Mutating a minibinder against a Bdellovibrionales DUF5680 protein

The target was a DUF5680 domain-containing protein from unclassified Bdellovibrionales, or possibly one domain of it.

Target sequence: MENLEKFIIKAKANGWVGAMPGGKKIGPSRLGSYDVTFEEGDFFYQDSFVGISDFCGQEHICFKNDPIWSQAYYGYTVRPDLFNGPRTVEVLRSALSAMYREGRFLGNFEFRYQECKYKDVNSGNYKKFQGKEEIFLENTLVYELQYFGGLVRK

The starting minibinder, 70 residues long: MLTEEEMEEAREVEREADRVADEHGVGPDDADVKAYVEMVYDVLFVQNPKVRAYVLERVKKKRREKAARN

The two are predicted to dock like this:
């Protein structure tokens, strides 16, 4: 139970964000997808998504090969006239790395990166949650992502 | 310099980087090319520094050559 929440955070830190070096790229699980995995003990994590600058995907976790947790997300540039994918990735990797190093993936969070502000607002907990990430260039919304997830049962 | 496995990864990554550069209209400027190629590396989880260096130089060259022909 508490082990799952700690594993979620560790897995996210080892994912595409690259805060930790333990993730492993695997071949696509769906046509055109990009996939990263992480394992520790009986826990298995996989993130699978399509798109690069604008993207949609999901993460799931198995315990002893049974799926027990999942999260879905869709992110995109709101103002492509002001902001682009390279800047988005740079901000997200920095902000998410900081959040995961605080030992959490939920709870309201703000992070300043150069002239940008990253903001994550959510409700619920690791068992059932939803939220939104935003990046502001100064005071202008330039990127957003919506996400939701929680425990899954057969 | 690259092993066969590294070359196979490099070819795949280069194809994606070229497509991204075309989709975003990336010109010959090395800094702009680097920004978009590095985004591809981060998103596609390209970790091997030899692969990253090899692909970046090839994409830079292609964008400069493309601009010179126009």
């Amino acid at each position: 139970m508490e082990n799952l929440e700690k594993f979620i955070i560790k897995a996210k830190a080892n994912g595409w964000v690259g805060a930790m070096p333990g993730g492993k790229k695997i071949g696509p699980s769906r046509l055109g997808s990009y996939d990263v995995t992480f394992e520790e003990g009986d826990f298995f994590y996989q993130d699978s998504f399509v798109g690069i600058s604008d993207f949609c995907g999901q993460e799931h976790i198995c315990f002893k090969n049974d799926p027990i947790w999942s999260q879905a997300y869709y992110g995109y540039t709101v103002r492509p006239d002001l902001f682009n994918g390279p800047r988005t990735v740079e901000v997200l990797r920095s902000a998410l790395s900081a959040m995961y190093r605080e030992g959490r993936f939920l709870g309201n969070f703000e992070f300043r990166y150069q002239e940008c502000k990253y903001k994550d607002v959510n409700s619920g907990n690791y068992k059932k949650f939803q939220g939104k990430e935003e990046i502001f260039l100064e005071n202008t919304l330039v990127y957003e992502l919506q996400y939701f997830g929680g425990l899954v049962r057969k | 310099m690259l092993t066969e496995e590294e070359m196979e990864e490099a070819r795949e990554v280069e194809r994606e980087a070229d497509r991204v550069a075309d989709e975003h209209g990336v010109g010959p400027d090395d800094a702009d090319v680097k920004a978009y190629v590095e985004m591809v590396y981060d998103v596609l989880f390209v970790q091997n520094p030899k692969v990253r260096a090899y692909v970046l130089e090839r994409v830079k060259k292609k964008r400069r050559e493309k601009a010179a022909r126009n």

The site on the target combined a largely hydrophobic strand surface (Tyr34, Val36, Phe49) with a helix presenting Gly85, Pro86, Val89 and Arg93. Loops supplied Gly15, Trp16, Gly23 to Lys25, Ile52, Ser53 and Asn84. All the structures and binding outcomes here were computed, not measured.

The binder began with its second helix across this site, from Ala35 on the target's Pro86 to Leu44 on the target's Tyr34 and Ile52, with Phe45 anchoring the loop beyond. From its first helix, Glu16 and His24 hydrogen-bonded to the target's Tyr34 and Ser53, respectively. Each step mutated the best design so far, the incumbent.

The first step changed aspartate 42 to valine, which was predicted to leave a far poorer binder than the start. Asp42 had rested against the target's Val89 and formed a salt bridge with its Arg93. Valine cannot pair with that charge, but the variant had no reliable pose, so the cause remained uncertain.

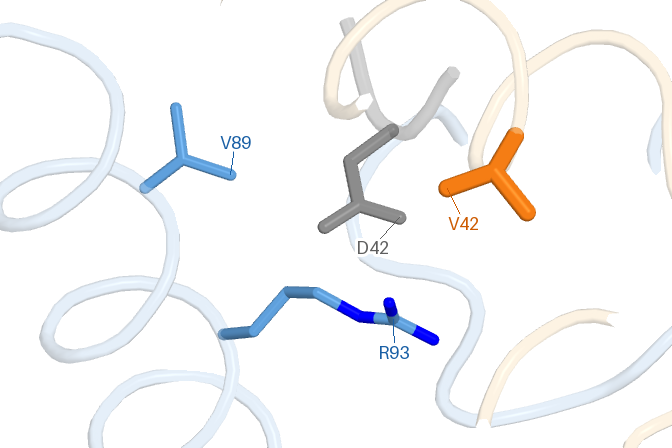
Aspartate 42 to valine beside the target's Val89 and Arg93, with the old side chain gray, the new one orange and target residues blue. These views use one predicted model apiece and draw its polar contacts as dashes; the text goes by what most predictions agree on, which may be fewer bonds.

Next came tyrosine 36 to lysine with phenylalanine 45 to leucine, and the takeaway was that predicted binding deteriorated sharply. Tyr36 had lain against the target's Asn84 and Pro86, and Phe45 among its Gly15, Trp16, Val36 and Gly23 to Lys25. Both flat rings were lost together and no convincing complex emerged, so I could not divide the blame.

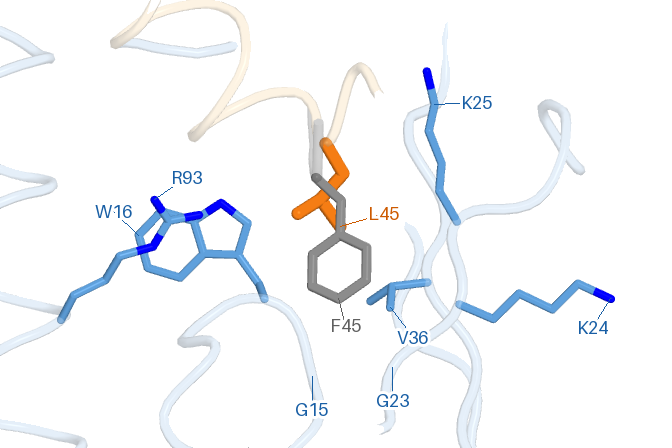
Phenylalanine 45 to leucine, with the target's Gly15, Trp16, Gly23 to Lys25 and Val36.

The way I saw it, histidine 24 to aspartate with aspartate 42 to valine was a gain for predicted binding, and this design became the incumbent. Asp24 only grazed the target's Ser53, giving up the histidine's hydrogen bond. Val42 lost the salt bridge but packed against the target's Trp16 as well as Val89 and Arg93. On the binder's first helix, Glu12 gained a salt bridge to the target's Lys25, and Val20 met its Ile52.

Since Val42 alone had fared badly, the mutation at 24 made the difference in that background. Perhaps releasing the hydrogen bond let the helices settle so that a nonpolar residue suited position 42. Asp24 was never tried without the valine.

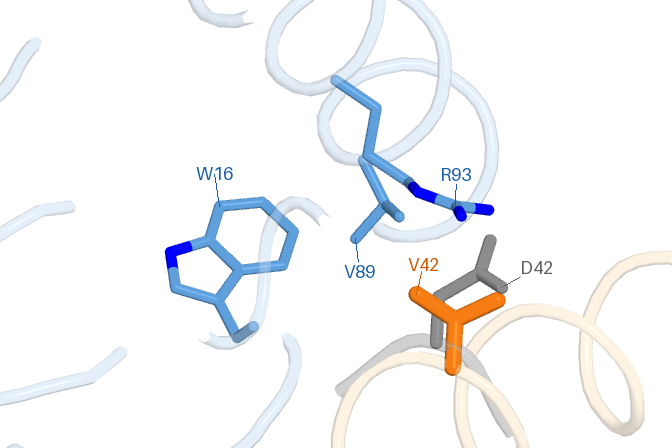
Aspartate 42 to valine, with the target's Trp16, Val89 and Arg93.

Against the new incumbent, valine 42 to tyrosine with phenylalanine 45 to serine was predicted to leave binding about unchanged, and neither was kept. Tyr42 retained only the target's Arg93, and Ser45 only its Val36. The backbone of the binder's Leu44 lost a hydrogen bond to the target's Lys25. Meanwhile, the binder's Val43 reached the target's Trp16 and Val46 reached Lys25, so neighbouring side chains may have made up for the missing phenylalanine.

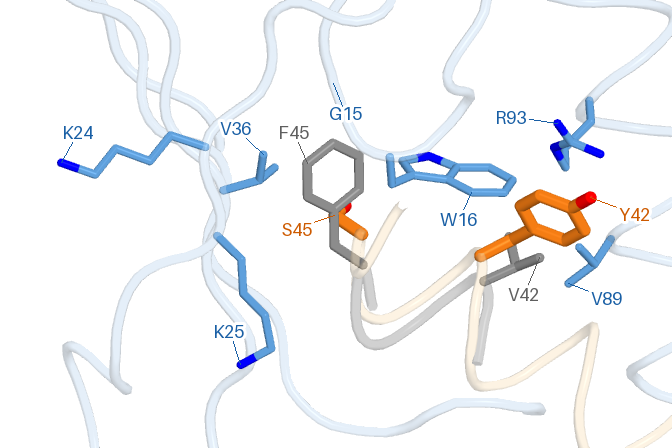
Phenylalanine 45 to serine and valine 42 to tyrosine, with target residues including Trp16, Lys25, Val36 and Arg93.

For tyrosine 36 to valine, the upshot was that modelled binding deteriorated greatly. The tyrosine had sat on the target's Pro86, which the valine scarcely reached. Aromatic rings stack well on proline, and a short, branched side chain probably could not replace that surface.

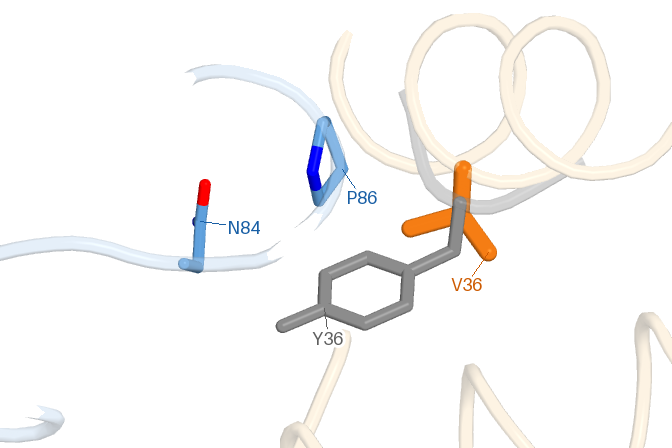
Tyrosine 36 to valine, with the target's Asn84 and Pro86.

I read arginine 11 to glutamate with glutamine 47 to aspartate as a loss for predicted binding. Position 11 had no lasting contact with the target either way, and Asp47 lost the glutamine's faint touch on the target's Gly23. The pair made the binder more negative, but the contacts did little to explain the result.

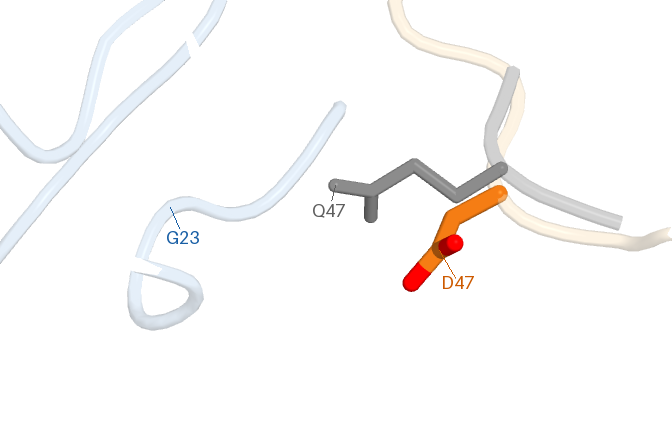
Glutamine 47 to aspartate, with the target's Gly23.

Changing valine 43 to leucine was predicted to give a much poorer binder than the incumbent. Val43 had fitted against the target's Phe49 and Ile52, while the variant could not be placed with confidence. Leucine is also hydrophobic, so I suspected that its greater length and different branching did not fit the space.

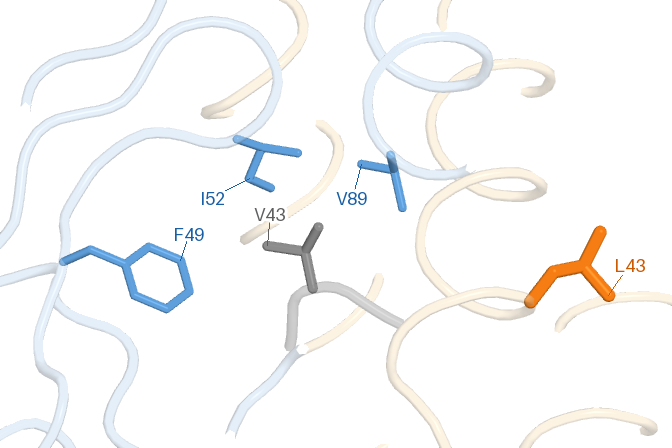
Valine 43 to leucine, overlaid on the earlier design's pose, with the target's Phe49, Ile52 and Val89.

With glutamate 9 to glutamine and tyrosine 36 to phenylalanine, the takeaway was a steep fall in computed binding. Glu9 had only brushed the target's Lys25, whereas Tyr36 had covered its Pro86. Phenylalanine keeps the ring, so the hydroxyl may have mattered, but with a charge also removed and no trustworthy pose, that was only a guess.

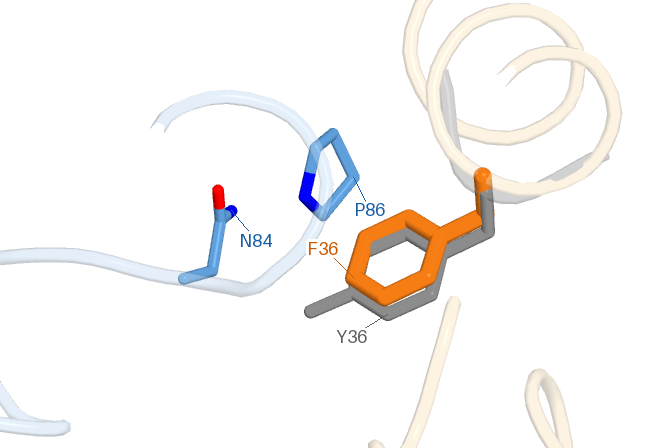
Tyrosine 36 to phenylalanine, with the target's Asn84 and Pro86.

To my eye, tyrosine 36 to valine with leucine 44 to glutamine was a heavy loss for predicted binding. The variant found no settled position on the target. Leu44 had packed against the target's Tyr34 and Ile52, where a polar amide would seem less at home. However, Val36 had already been very costly alone, so this said little about Gln44.

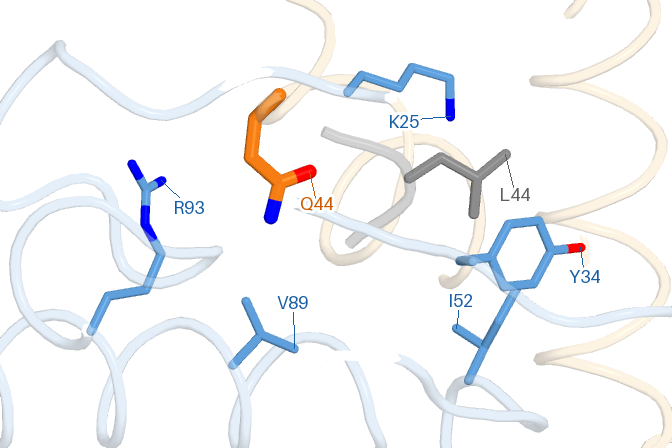
Leucine 44 to glutamine, overlaid on the earlier design's pose, with target residues including Lys25, Tyr34 and Ile52.

Set against the incumbent, methionine 39 to isoleucine was predicted to leave a far weaker binder. Met39 had spanned the target's Ile52 and the helical patch of Gly85, Pro86 and Val89. There was no dependable pose to inspect, but isoleucine branches close to the backbone and probably could not follow the path of the slender methionine.

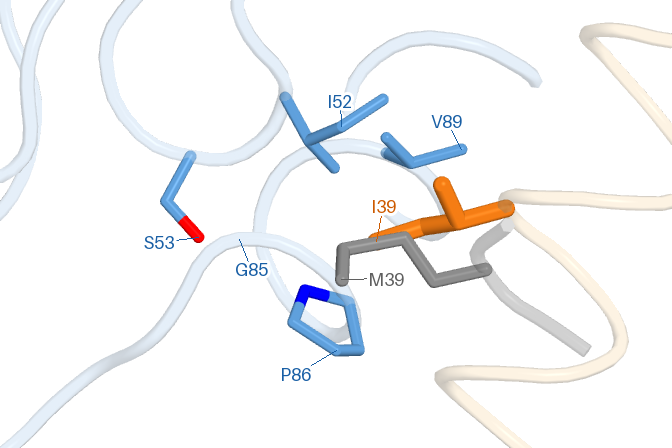
Methionine 39 to isoleucine, with the target's Ile52, Ser53, Gly85, Pro86 and Val89.

The message from tyrosine 36 to arginine with arginine 69 to alanine was that expected binding deteriorated badly. The binder's placement became uncertain. Its Arg69, on the third helix, had made no steady contact, so I leaned toward the loss of the ring on the target's Pro86 as the cause, though the mutations were not separated.

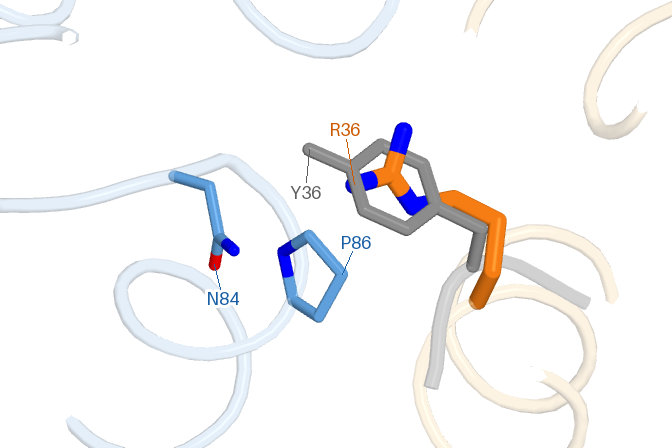
Tyrosine 36 to arginine, with the target's Asn84 and Pro86.

As I saw it, methionine 39 to leucine was a large loss for modelled binding. Leu39 still touched the target's Ile52, Gly85, Pro86 and Val89, while the binder's Phe45 lost contact with the target's Gly15. That small difference hardly explained the drop. Possibly the branched side chain met the same partners but fitted them less well.

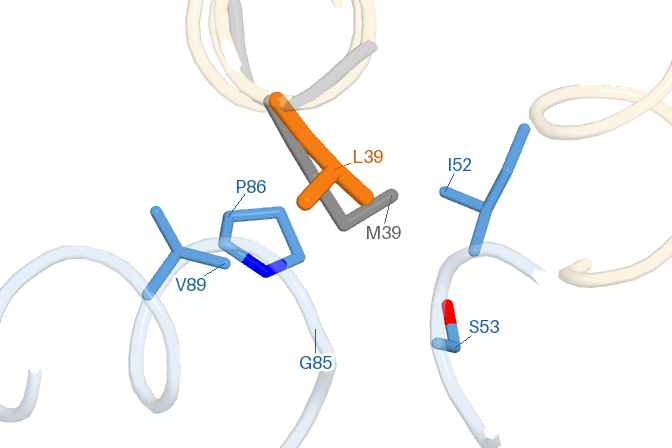
Methionine 39 to leucine, with the target's Ile52, Ser53, Gly85, Pro86 and Val89.

Together, glutamate 16 to lysine and valine 46 to leucine were predicted to make the binder much poorer. Glu16 had hydrogen-bonded to the target's Tyr34 and leaned on both that ring and Ile52, while Val46 had hardly reached the target's Lys25. Lysine cannot accept a hydrogen bond as a carboxylate does, which made it my main suspect, but no credible pose or single mutant confirmed this.

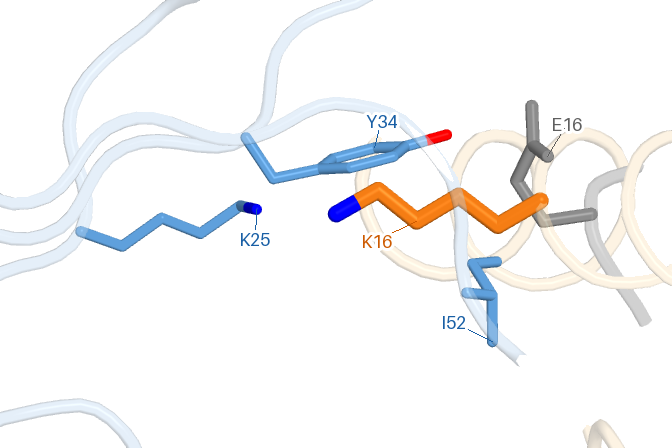
Glutamate 16 to lysine, overlaid on the earlier design's pose, with the target's Lys25, Tyr34 and Ile52.

For tyrosine 41 to methionine, the takeaway was that predicted binding improved, and Met41 joined Asp24 and Val42 in the incumbent. Neither side chain at 41 touched the target consistently, but the binder's Val46 now packed against the target's Lys25. The effect was presumably indirect, perhaps through the way the second helix positioned the following loop.

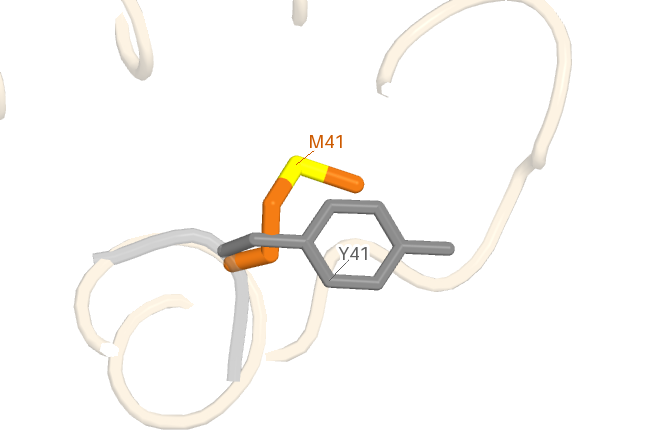
Tyrosine 41 to methionine, with no target residue near enough to draw.

I took arginine 19 to alanine with glutamate 38 to arginine as a major loss for computed binding. Neither original residue had been in steady contact with the target, yet the variant gave no well-defined complex. The contacts offered no explanation.

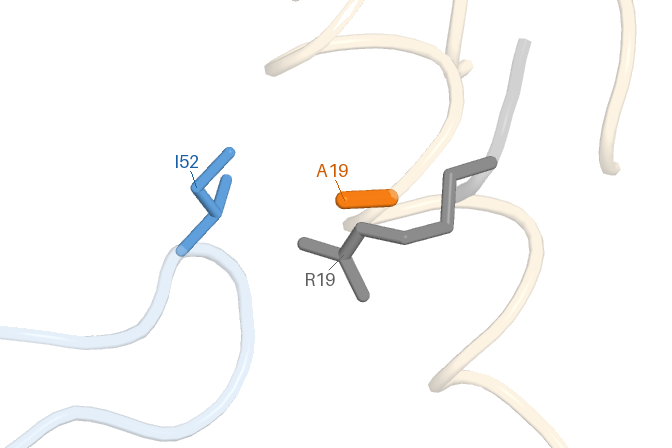
Arginine 19 to alanine, overlaid on the earlier design's pose, with the target's Ile52.

On its own, glutamate 38 to arginine was predicted to leave a far poorer binder than the incumbent. The pose was again unreliable, so this charge reversal was damaging even without Ala19. It may have disturbed the binder's own charge balance or helix packing, since there was no stable target contact to lose.

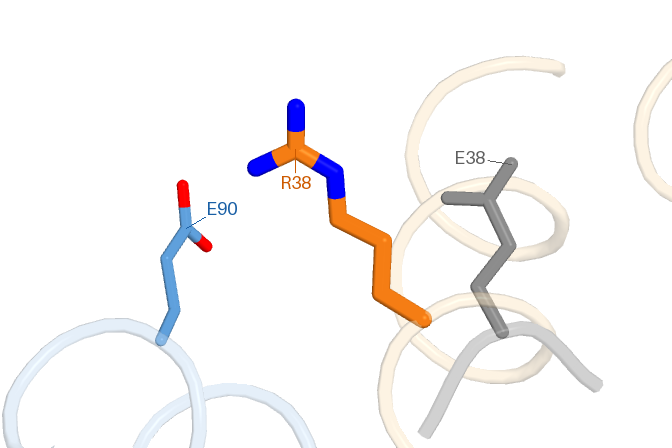
Glutamate 38 to arginine, with the target's Glu90.

With glutamate 8 to lysine, the upshot was that predicted binding held roughly steady, and the incumbent stayed. Neither side chain engaged the target. This early part of the first helix evidently tolerated a charge reversal.

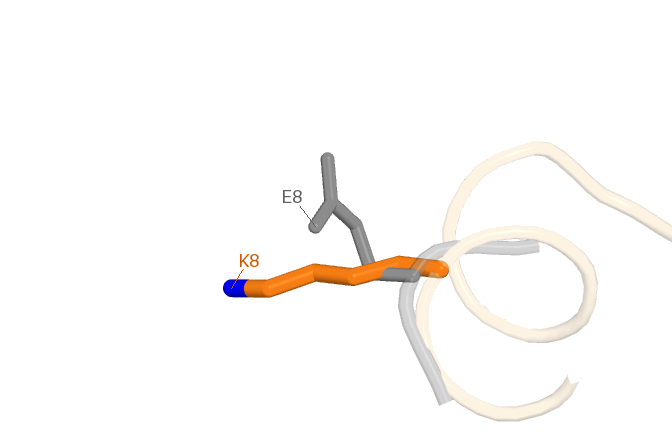
Glutamate 8 to lysine, with no target residue near enough to draw.

By my reading, glutamate 12 to tryptophan with phenylalanine 45 to serine was a loss for expected binding. Trp12 traded the salt bridge to the target's Lys25 for packing on that lysine and Tyr34, and Ser45 merely skimmed the target's Trp16, Lys25 and Val36. The binder's Glu16 and Leu44 both left the target's Ile52, and Leu44 lost its backbone hydrogen bond. A new salt bridge from the binder's Glu9 to Lys25, and a hydrogen bond from its Asp24 to the target's Ser53, apparently did not compensate.

Both Ser45 variants lost that backbone bond, suggesting that the phenylalanine helped hold it in place. Their outcomes differed, though, so serine could not take all the blame.

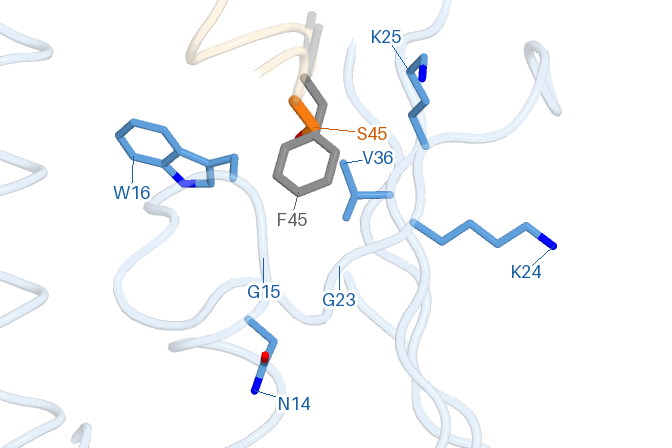
Phenylalanine 45 to serine, with target residues including Gly15, Trp16, Lys25 and Val36.

Mutating methionine 39 to threonine was predicted to leave the binder much weaker. Thr39 kept the target's Pro86 and Val89 but no longer reached Ile52 or Gly85. The binder's Glu16, Ala35 and Val46 also lost their packing on the target's Ile52, Pro86 and Lys25, respectively. Taken with isoleucine and leucine, this suggested that position 39 needed a long, unbranched side chain, and that hydrophobicity was not enough.

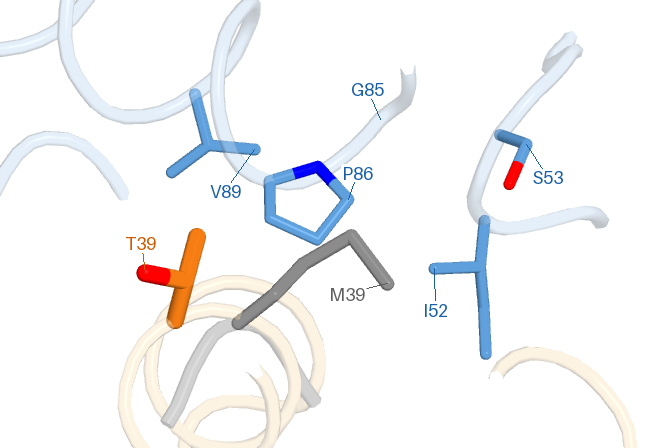
Methionine 39 to threonine, with the target's Ile52, Ser53, Gly85, Pro86 and Val89.

The best design overall carried histidine 24 to aspartate, aspartate 42 to valine and tyrosine 41 to methionine. It was predicted to bind far better than the start, with a confidently modelled interface.

Final sequence: MLTEEEMEEAREVEREADRVADEDGVGPDDADVKAYVEMVMVVLFVQNPKVRAYVLERVKKKRREKAARN

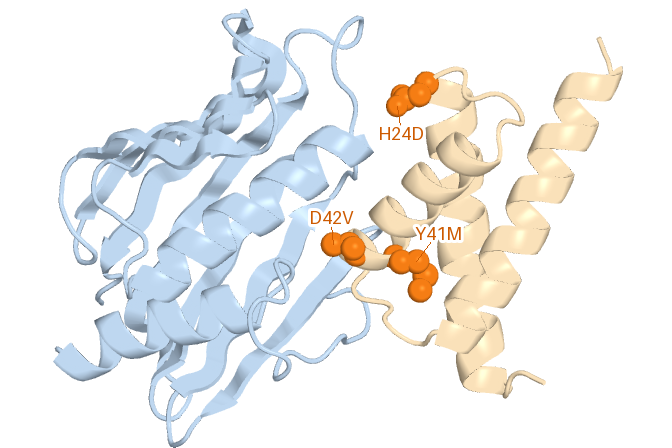
The whole final complex, with the target pale blue, the binder pale orange and side chains that differ from the start as orange spheres.

For this target, the predictions favored a closely fitted, mostly nonpolar face on the binder's second helix. That meant tyrosine at 36 over the target's Pro86, flexible methionine at 39 between its Ile52 and Val89, and compact valine at 43 against its Phe49 and Ile52. Valine at 42, against the target's Trp16, Val89 and Arg93, was favored in combination with aspartate at 24, and methionine at 41 helped without direct contact. Leu44 and Phe45 extended the nonpolar face, although a design with Tyr42 and Ser45 did about as well. On the first helix, the best design kept glutamates at 12 and 16 for the target's Lys25 and Tyr34, with Val20 on its Ile52.

The predictions argued against branched side chains at 39, a longer leucine at 43, valine at 42 while histidine remained at 24, and arginine at 38, despite that position's lack of steady contact. Every design that replaced Tyr36 also fared much worse. At the centre of this interface, the predictions favored a particular side-chain shape, and even conservative hydrophobic swaps were costly.